# Sequence changes in a nanobody against the toxin Txe

The target is Txe, a plasmid-encoded bacterial toxin, and the binder is a nanobody whose residues are numbered sequentially along the chain shown. All structures and effects described here are computed, the effects from scores of the modelled interface, and none has been measured by experiment.

Target sequence: MIEIFWGDYFKKRYKKWFQKNQNLANIFEMRVTEFSTNPFNPVLKTHSLSGRLSGCWAFRINYKFRIIFRFLDENKTKVQLIDIGSHGEVY

Starting nanobody sequence: QVQLVESGGGLVQVGGSLRLSCVVSGSTSIRYWTGWYRQAPGKRREMVADILFLNPTDYAGSVKGRFTISRDNAKKTSYLQMNNVKPEDTGVYYCRLNDGDYYWGQGTQVTVSS

## 1. Y32R with N98R

The first candidate carries two replacements. Y32, in CDR1, rests against F18 and A25 on the target's helices, while N98, in CDR3, hydrogen-bonds to Q22 in a target loop. The pair is expected to help, and the candidate becomes the incumbent. In its model, R32 forms a salt bridge with E29, hydrogen-bonds to N26 and still touches A25; R98 makes only slight contact with F18. Nearby, the binder's F53 loses its backbone hydrogen bond to Y14 and its contacts with F18 and A25, but gains V32. The positive charge now facing E29 may contribute, though the two replacements cannot be judged separately.

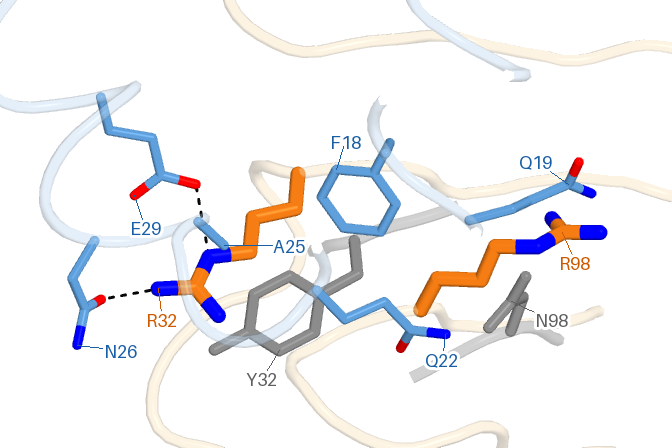
Close-up of Y32R and N98R with target residues F18, Q19, Q22, A25, N26 and E29, the old side chains in gray, the new ones in orange and the target in blue. Here and below, any dashes link polar atoms that lie close in one sampled model; a bond that most other predictions lack is treated as absent in the text.

## 2. R31E with T57P

In the incumbent, R31 of CDR1 forms a salt bridge with the target's E29, and T57 of CDR2 makes a backbone hydrogen bond to K11. This candidate replaces both residues, giving E31 and P57. It is expected to be a much weaker binder, so the incumbent stays. The model does not settle on a reliable binding arrangement, and no new contacts can be read from it. R31E reverses a charge that faces an acidic residue, which probably hurts, but the share belonging to T57P is unknown.

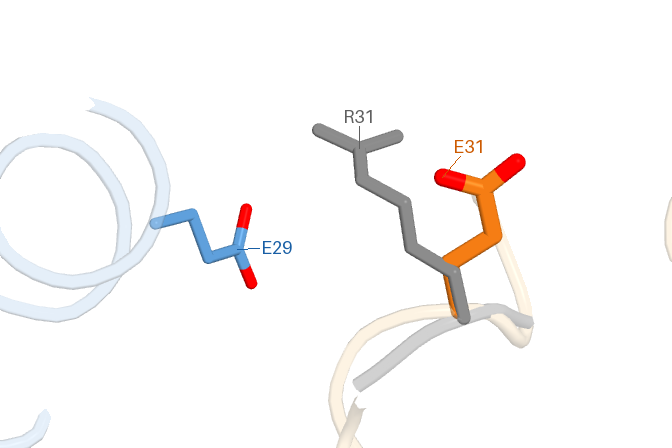
Close-up of R31E, laid onto the earlier design's pose, with target residue E29.

## 3. D58E

D58 sits near the end of CDR2, where the incumbent's model pairs it with K15 of the target in a salt bridge. The replacement keeps the negative charge and lengthens the side chain by one carbon. It is computed to be strongly unfavorable, and D58 is retained. Yet E58 still forms the salt bridge with K15, and G100 of the binder even gains a backbone hydrogen bond to Q22. The listed contacts therefore do not explain the result; the extra length may simply fit poorly here.

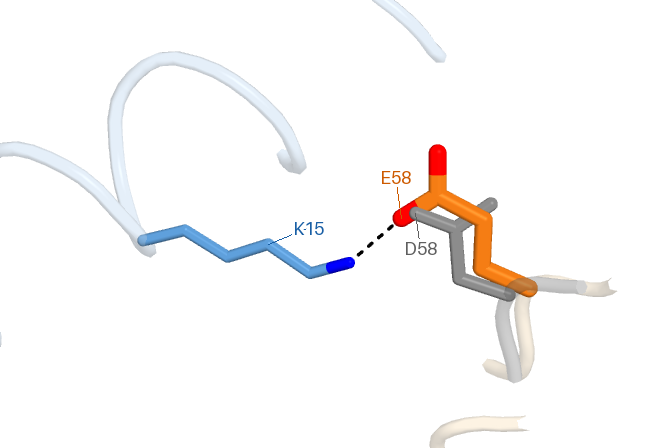
Close-up of D58E with target residue K15.

## 4. R32M with D58E

Here the D58E replacement is combined with one in CDR1. R32 touches A25 and E29, hydrogen-bonds to N26 and forms a salt bridge with E29; D58 pairs with K15. Methionine at position 32 is uncharged but still long. The modelled interface deteriorates sharply, and the incumbent is unchanged. Neither new side chain can be placed with confidence. Because D58E alone is already predicted to be very costly, this candidate says little about methionine at position 32, although losing the positive charge beside E29 may add to the harm.

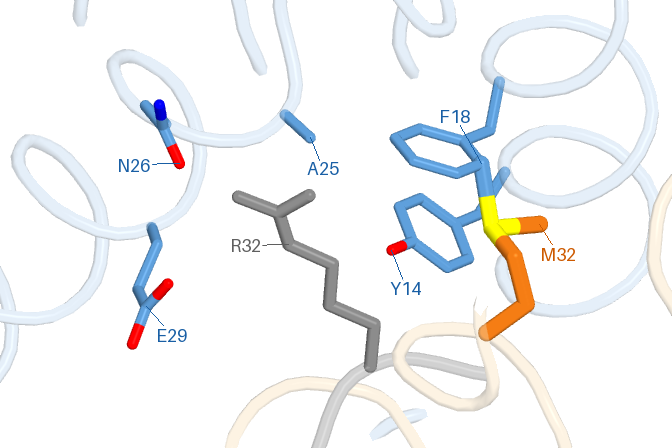
Close-up of R32M with target residues Y14, F18, A25, N26 and E29.

## 5. P56I

P56, in CDR2, lies against W6, a tryptophan on a strand of the target. Isoleucine replaces the compact proline with a somewhat larger, equally nonpolar side chain. The computed effect is close to neutral, and the incumbent is kept. I56 still contacts W6, and G100 gains a backbone hydrogen bond to the target's Q22. Preserving a nonpolar surface against the tryptophan probably accounts for the small difference.

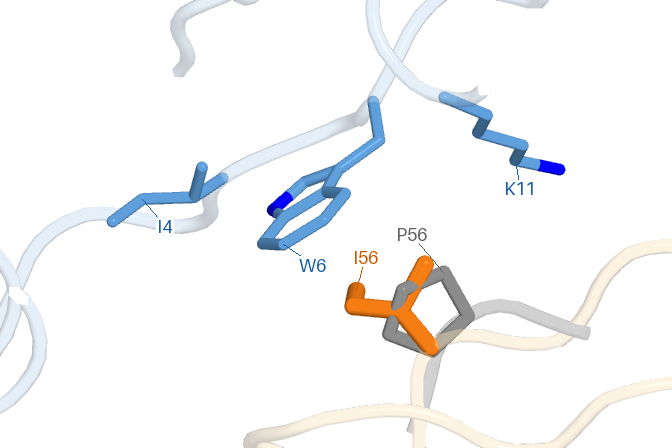
Close-up of P56I with target residues I4, W6 and K11.

## 6. L54V

L54 is a CDR2 leucine that, in the incumbent's model, makes only light contact with V32 on the target. Valine is also nonpolar but one carbon shorter. The candidate is expected to be a far weaker binder, and leucine stays. With valine, the model no longer gives a dependable binding arrangement, so there are no new contacts to compare. The light contact seen beforehand does not predict so large an effect; the shorter side chain may fill the space at this position less well.

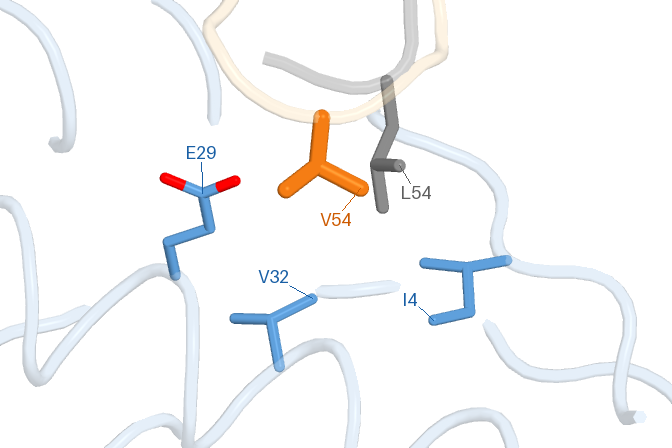
Close-up of L54V with target residues I4, E29 and V32.

## 7. P56W

Position 56 is now given a large aromatic side chain in place of the proline that touches the target's W6. This is computed to be highly unfavorable, and P56 remains in the incumbent. W56 nevertheless keeps the contact with W6, so the contact list alone does not account for the loss. Since isoleucine is predicted to be nearly neutral at the same position, the sheer bulk of tryptophan is a plausible cause.

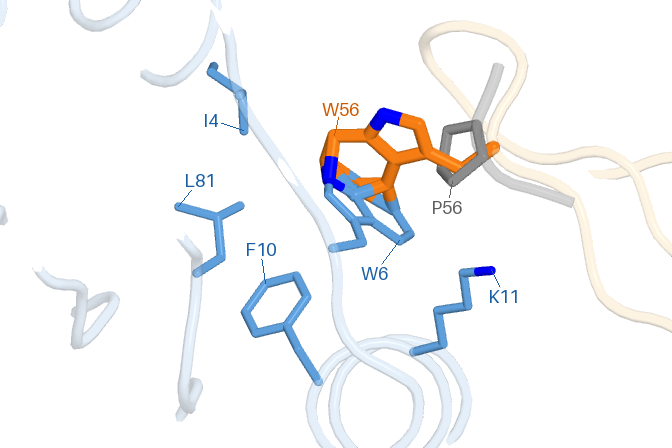
Close-up of P56W with target residues I4, W6, F10, K11 and L81.

## 8. P56S with T57Y

Two neighbors in CDR2 change together: P56, which contacts W6, becomes a small polar serine, and T57, whose backbone hydrogen-bonds to K11, becomes a bulky tyrosine. The pair is expected to hurt badly, and neither replacement is carried forward. Both original interactions survive in the model. F53 gains contact with W6 and R98 with F18, while R32 loses A25 and W33 loses Q19. Those losses in CDR1 may matter, but the candidate cannot show whether serine, tyrosine or their combination is responsible.

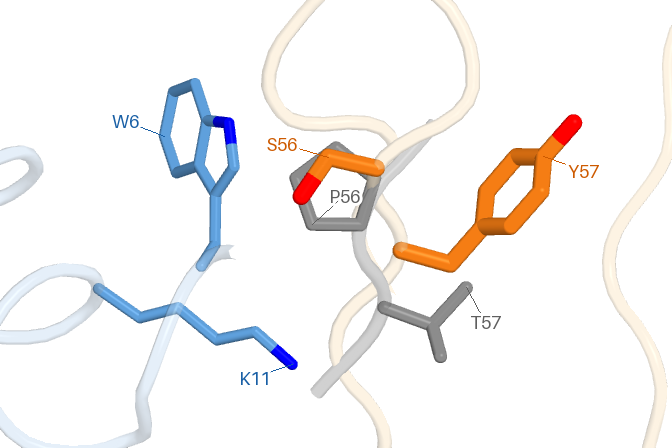
Close-up of P56S and T57Y with target residues W6 and K11.

## 9. D101G

D101 lies in CDR3, where it makes marginal contact with Q22 of the target. Glycine removes both its side chain and its negative charge. The modelled interface improves, and D101G joins Y32R and N98R in the new incumbent. G101 has no lasting contact with the target, and no other contact is reported to change. The benefit is thus not explained by the interface contacts; all that can be said is that the aspartate side chain seems dispensable here.

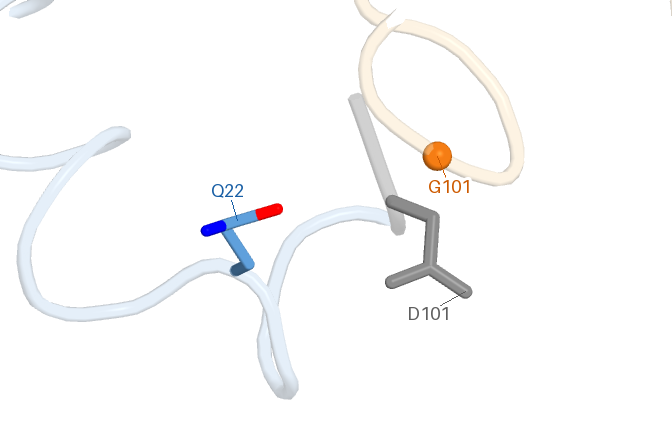
Close-up of D101G with target residue Q22.

## 10. W33E

W33, in CDR1, spreads its aromatic side chain over K15, F18 and Q19 on the target. The replacement is glutamate, smaller and negatively charged. It is expected to be much the weaker binder, and W33 is kept. E33 touches Y14 and hydrogen-bonds to it instead, and R98 gains a salt bridge with E29. Against this, R32 loses F18 and A25, and D50 loses its side-by-side contact with K15. The new polar interactions probably do not make up for the lost aromatic surface.

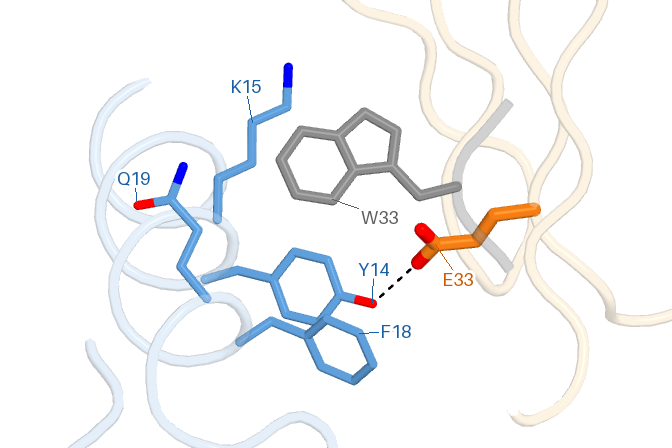
Close-up of W33E with target residues Y14, K15, F18 and Q19.

## 11. L52W with F53K

This candidate changes adjacent CDR2 residues. L52 contacts W6, Y14 and K15 of the target, and F53 contacts E29 and V32; they become tryptophan and lysine. The combination is computed to be strongly unfavorable, leaving the incumbent in place. The model does not yield a trustworthy position for either side chain. Added bulk at 52 and a charge in place of a nonpolar ring at 53 could each be harmful, but the two effects are not separated.

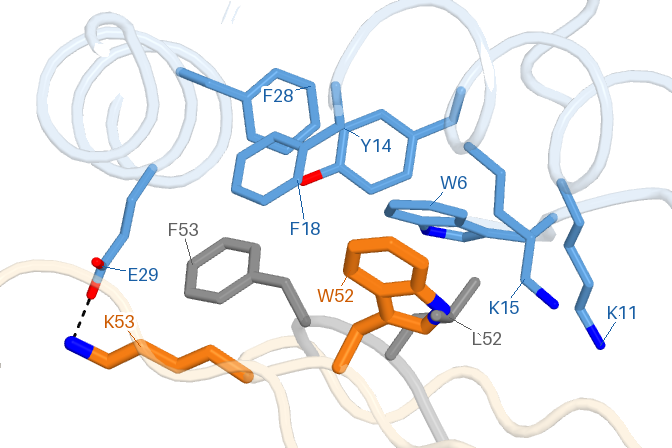
Close-up of L52W and F53K with target residues W6, K11, Y14, K15, F18, F28 and E29.

## 12. F53L

F53 is now replaced on its own. In the incumbent this CDR2 phenylalanine touches E29 and V32; leucine is nonpolar too, but smaller and not aromatic. The candidate is expected to be a stronger binder and becomes the new incumbent. L53 reaches A25, F28 and E29, the neighboring L54 gains E29 and V32, and G100 gains a backbone hydrogen bond to Q22. In exchange, R32 loses its salt bridge with E29 and Y102 loses contact with Q22. The smaller side chain probably lets this part of CDR2 settle more closely against the target helix.

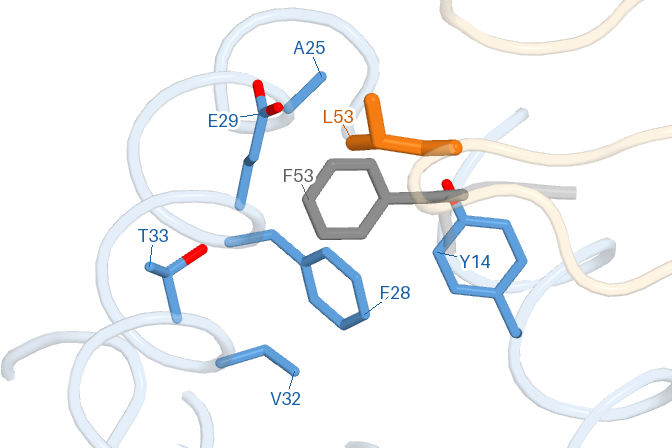
Close-up of F53L with target residues Y14, A25, F28, E29, V32 and T33.

## 13. L52V with G101Y

L52 of CDR2 covers W6, Y14 and K15, while G101 of CDR3 has only a marginal contact with Q22. They are replaced together by valine and tyrosine. The modelled interface deteriorates greatly, and the incumbent keeps L52 and G101. V52 retains only Y14, and Y101 finds no stable partner on the target. L53 gains a backbone hydrogen bond to Y14, and L54 gains W6 and F28, but R32 loses its hydrogen bond to N26. Valine's shorter side chain may explain the reduced coverage at 52; how much G101Y contributes is unknown.

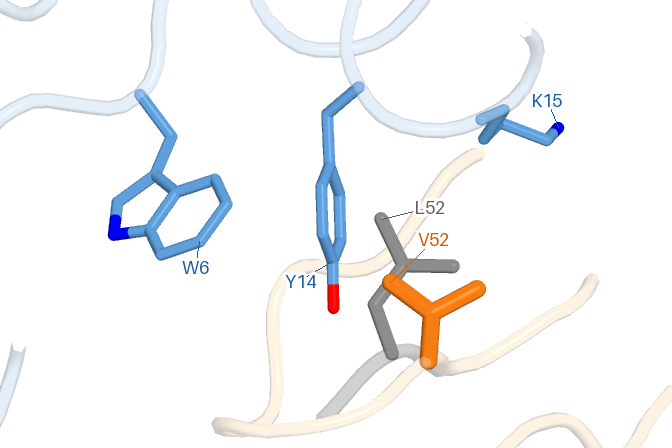
Close-up of L52V with target residues W6, Y14 and K15.

## 14. R31S

R31 in CDR1 again faces E29, with which it forms a salt bridge. Serine is short and uncharged. The replacement is expected to hurt severely, and R31 stays. S31 has no stable contact with the target, and a new contact between R98 and Q19 does not appear to compensate. The likely reason is the loss of the charge pairing with E29.

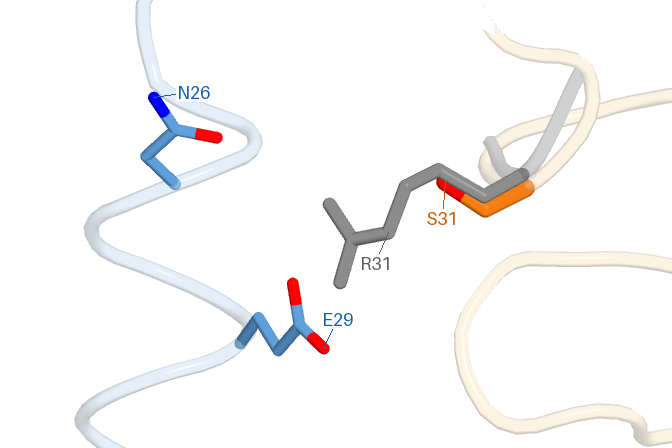
Close-up of R31S with target residues N26 and E29.

## 15. L53I

At position 53, the incumbent's leucine touches A25, F28 and E29 of the target. Isoleucine has the same number of carbons, arranged in a different branched shape. The predicted effect is negligible, and leucine is retained. I53 keeps all three contacts and adds Y14, while R98 gains F18. Equal size and nonpolar character probably make the two side chains interchangeable here.

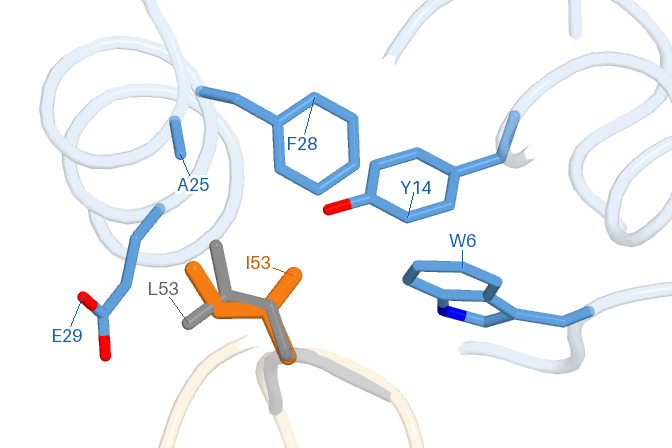
Close-up of L53I with target residues W6, Y14, A25, F28 and E29.

## 16. R32K

R32, in CDR1, lies against F18 and A25 and hydrogen-bonds to N26. Lysine keeps the positive charge and much of the length. The candidate is computed to be about as favorable as the incumbent, which is left unchanged. K32 still touches F18 and A25 but loses the hydrogen bond to N26, and L53 loses F28. The shared charge and similar length may be what matters most at this position.

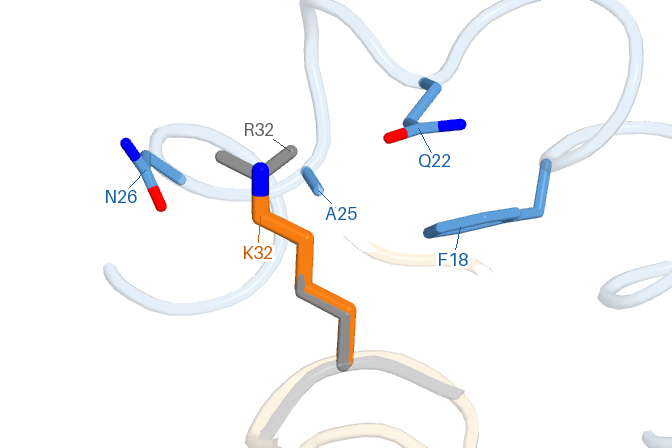
Close-up of R32K with target residues F18, Q22, A25 and N26.

## 17. W33K

W33 covers K15, F18 and Q19 on the target. Here it gives way to lysine, a long, flexible and positively charged side chain. The candidate is expected to be a far weaker binder, and tryptophan remains. No reliable placement emerges for K33. Loss of the broad aromatic surface is a likely cause, consistent with the predicted cost of glutamate at the same position.

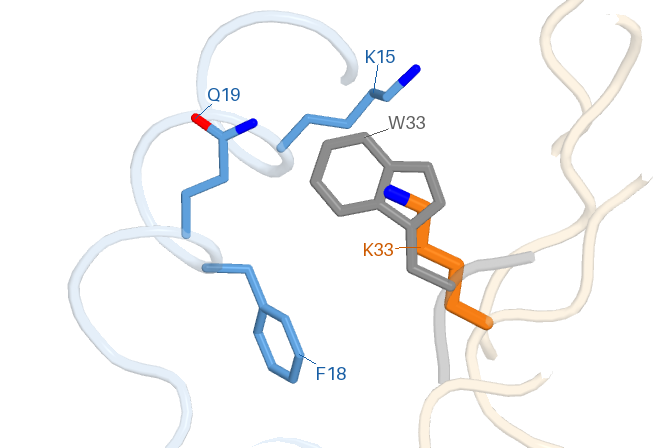
Close-up of W33K with target residues K15, F18 and Q19.

## 18. D99L

D99 belongs to CDR3 and only grazes the target's Q22. Leucine is similar in size but nonpolar and uncharged. The replacement is computed to be unfavorable, and D99 stays. L99 makes the same marginal contact with Q22, yet the surroundings change: R32 loses its hydrogen bond to N26, and Y102 gives up its hydrogen bonds to Q22 and to the backbone of Q19, gaining one to the side chain of Q19. This net loss of polar contacts may underlie the result.

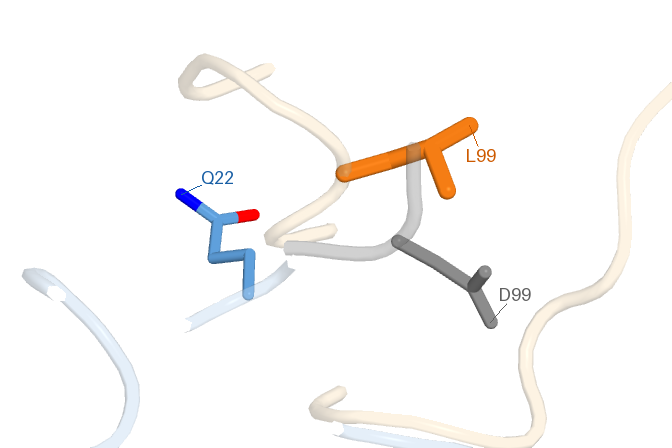
Close-up of D99L with target residue Q22.

## 19. T57G

T57 in CDR2 offers a backbone hydrogen bond to K11 of the target. Glycine strips away the side chain while leaving a backbone in place. The modelled interface deteriorates markedly, and the incumbent keeps threonine. No dependable binding arrangement is found for G57. Since the recorded interaction comes from the backbone, the contacts do not show why the side chain matters.

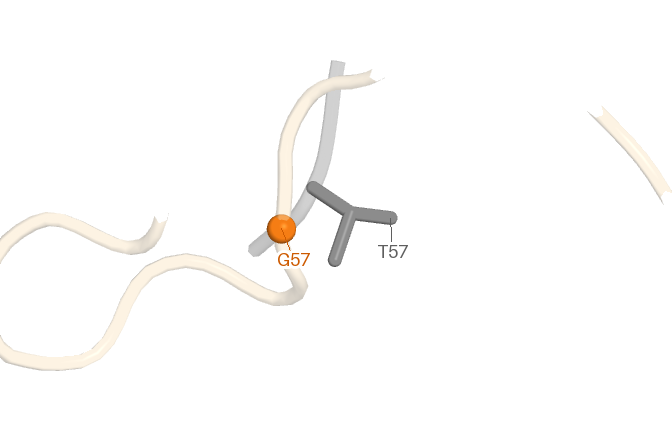
Close-up of T57G, with no target residue close enough to be drawn.

## The final design

The best design overall combines Y32R, N98R, F53L and D101G, and is predicted to be a much stronger binder than the starting nanobody.

Final nanobody sequence: QVQLVESGGGLVQVGGSLRLSCVVSGSTSIRRWTGWYRQAPGKRREMVADILLLNPTDYAGSVKGRFTISRDNAKKTSYLQMNNVKPEDTGVYYCRLRDGGYYWGQGTQVTVSS

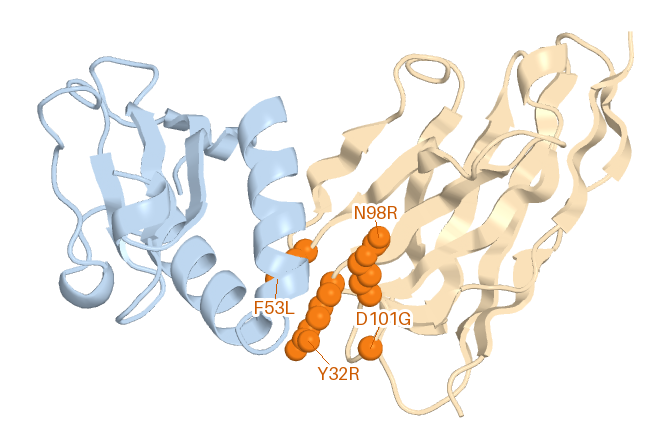
The whole final complex, with the target in pale blue, the binder in pale orange and the side chains that differ from the start as orange spheres.

## What this target wants from a binder

The predictions favor a binder that meets Txe's helical surface with a few well-placed charges around a nonpolar center. In CDR1, position 31 calls for arginine to pair with E29, as the uncharged serine is predicted to be very costly. Position 32 accepts arginine or lysine. Position 33 needs the wide aromatic surface of tryptophan over K15, F18 and Q19; neither charged substitute is predicted to replace it.

In CDR2, positions 52 to 54 favor medium-sized nonpolar side chains. Leucine and isoleucine are about equal at 53, and leucine is preferred to phenylalanine there. At 54, even the small step to valine is predicted to hurt. Leucine also looks best at 52, though its alternatives were tried only alongside other replacements. Position 56 accepts proline or isoleucine against W6, but not the bulk of tryptophan. Threonine is worth keeping at 57, for reasons the contacts leave open, and aspartate at 58, where the longer glutamate is disfavored despite its matching charge.

In CDR3, the predictions favor aspartate over leucine at 99 and glycine over aspartate at 101, while the separate value of arginine at 98 is unresolved. The changes to avoid are those that remove the charge at 31, shrink or charge the aromatic side chain at 33, or alter the size of the CDR2 side chains that already fit. A preserved contact is no guarantee: D58E and P56W both keep theirs and are still predicted to bind far more weakly.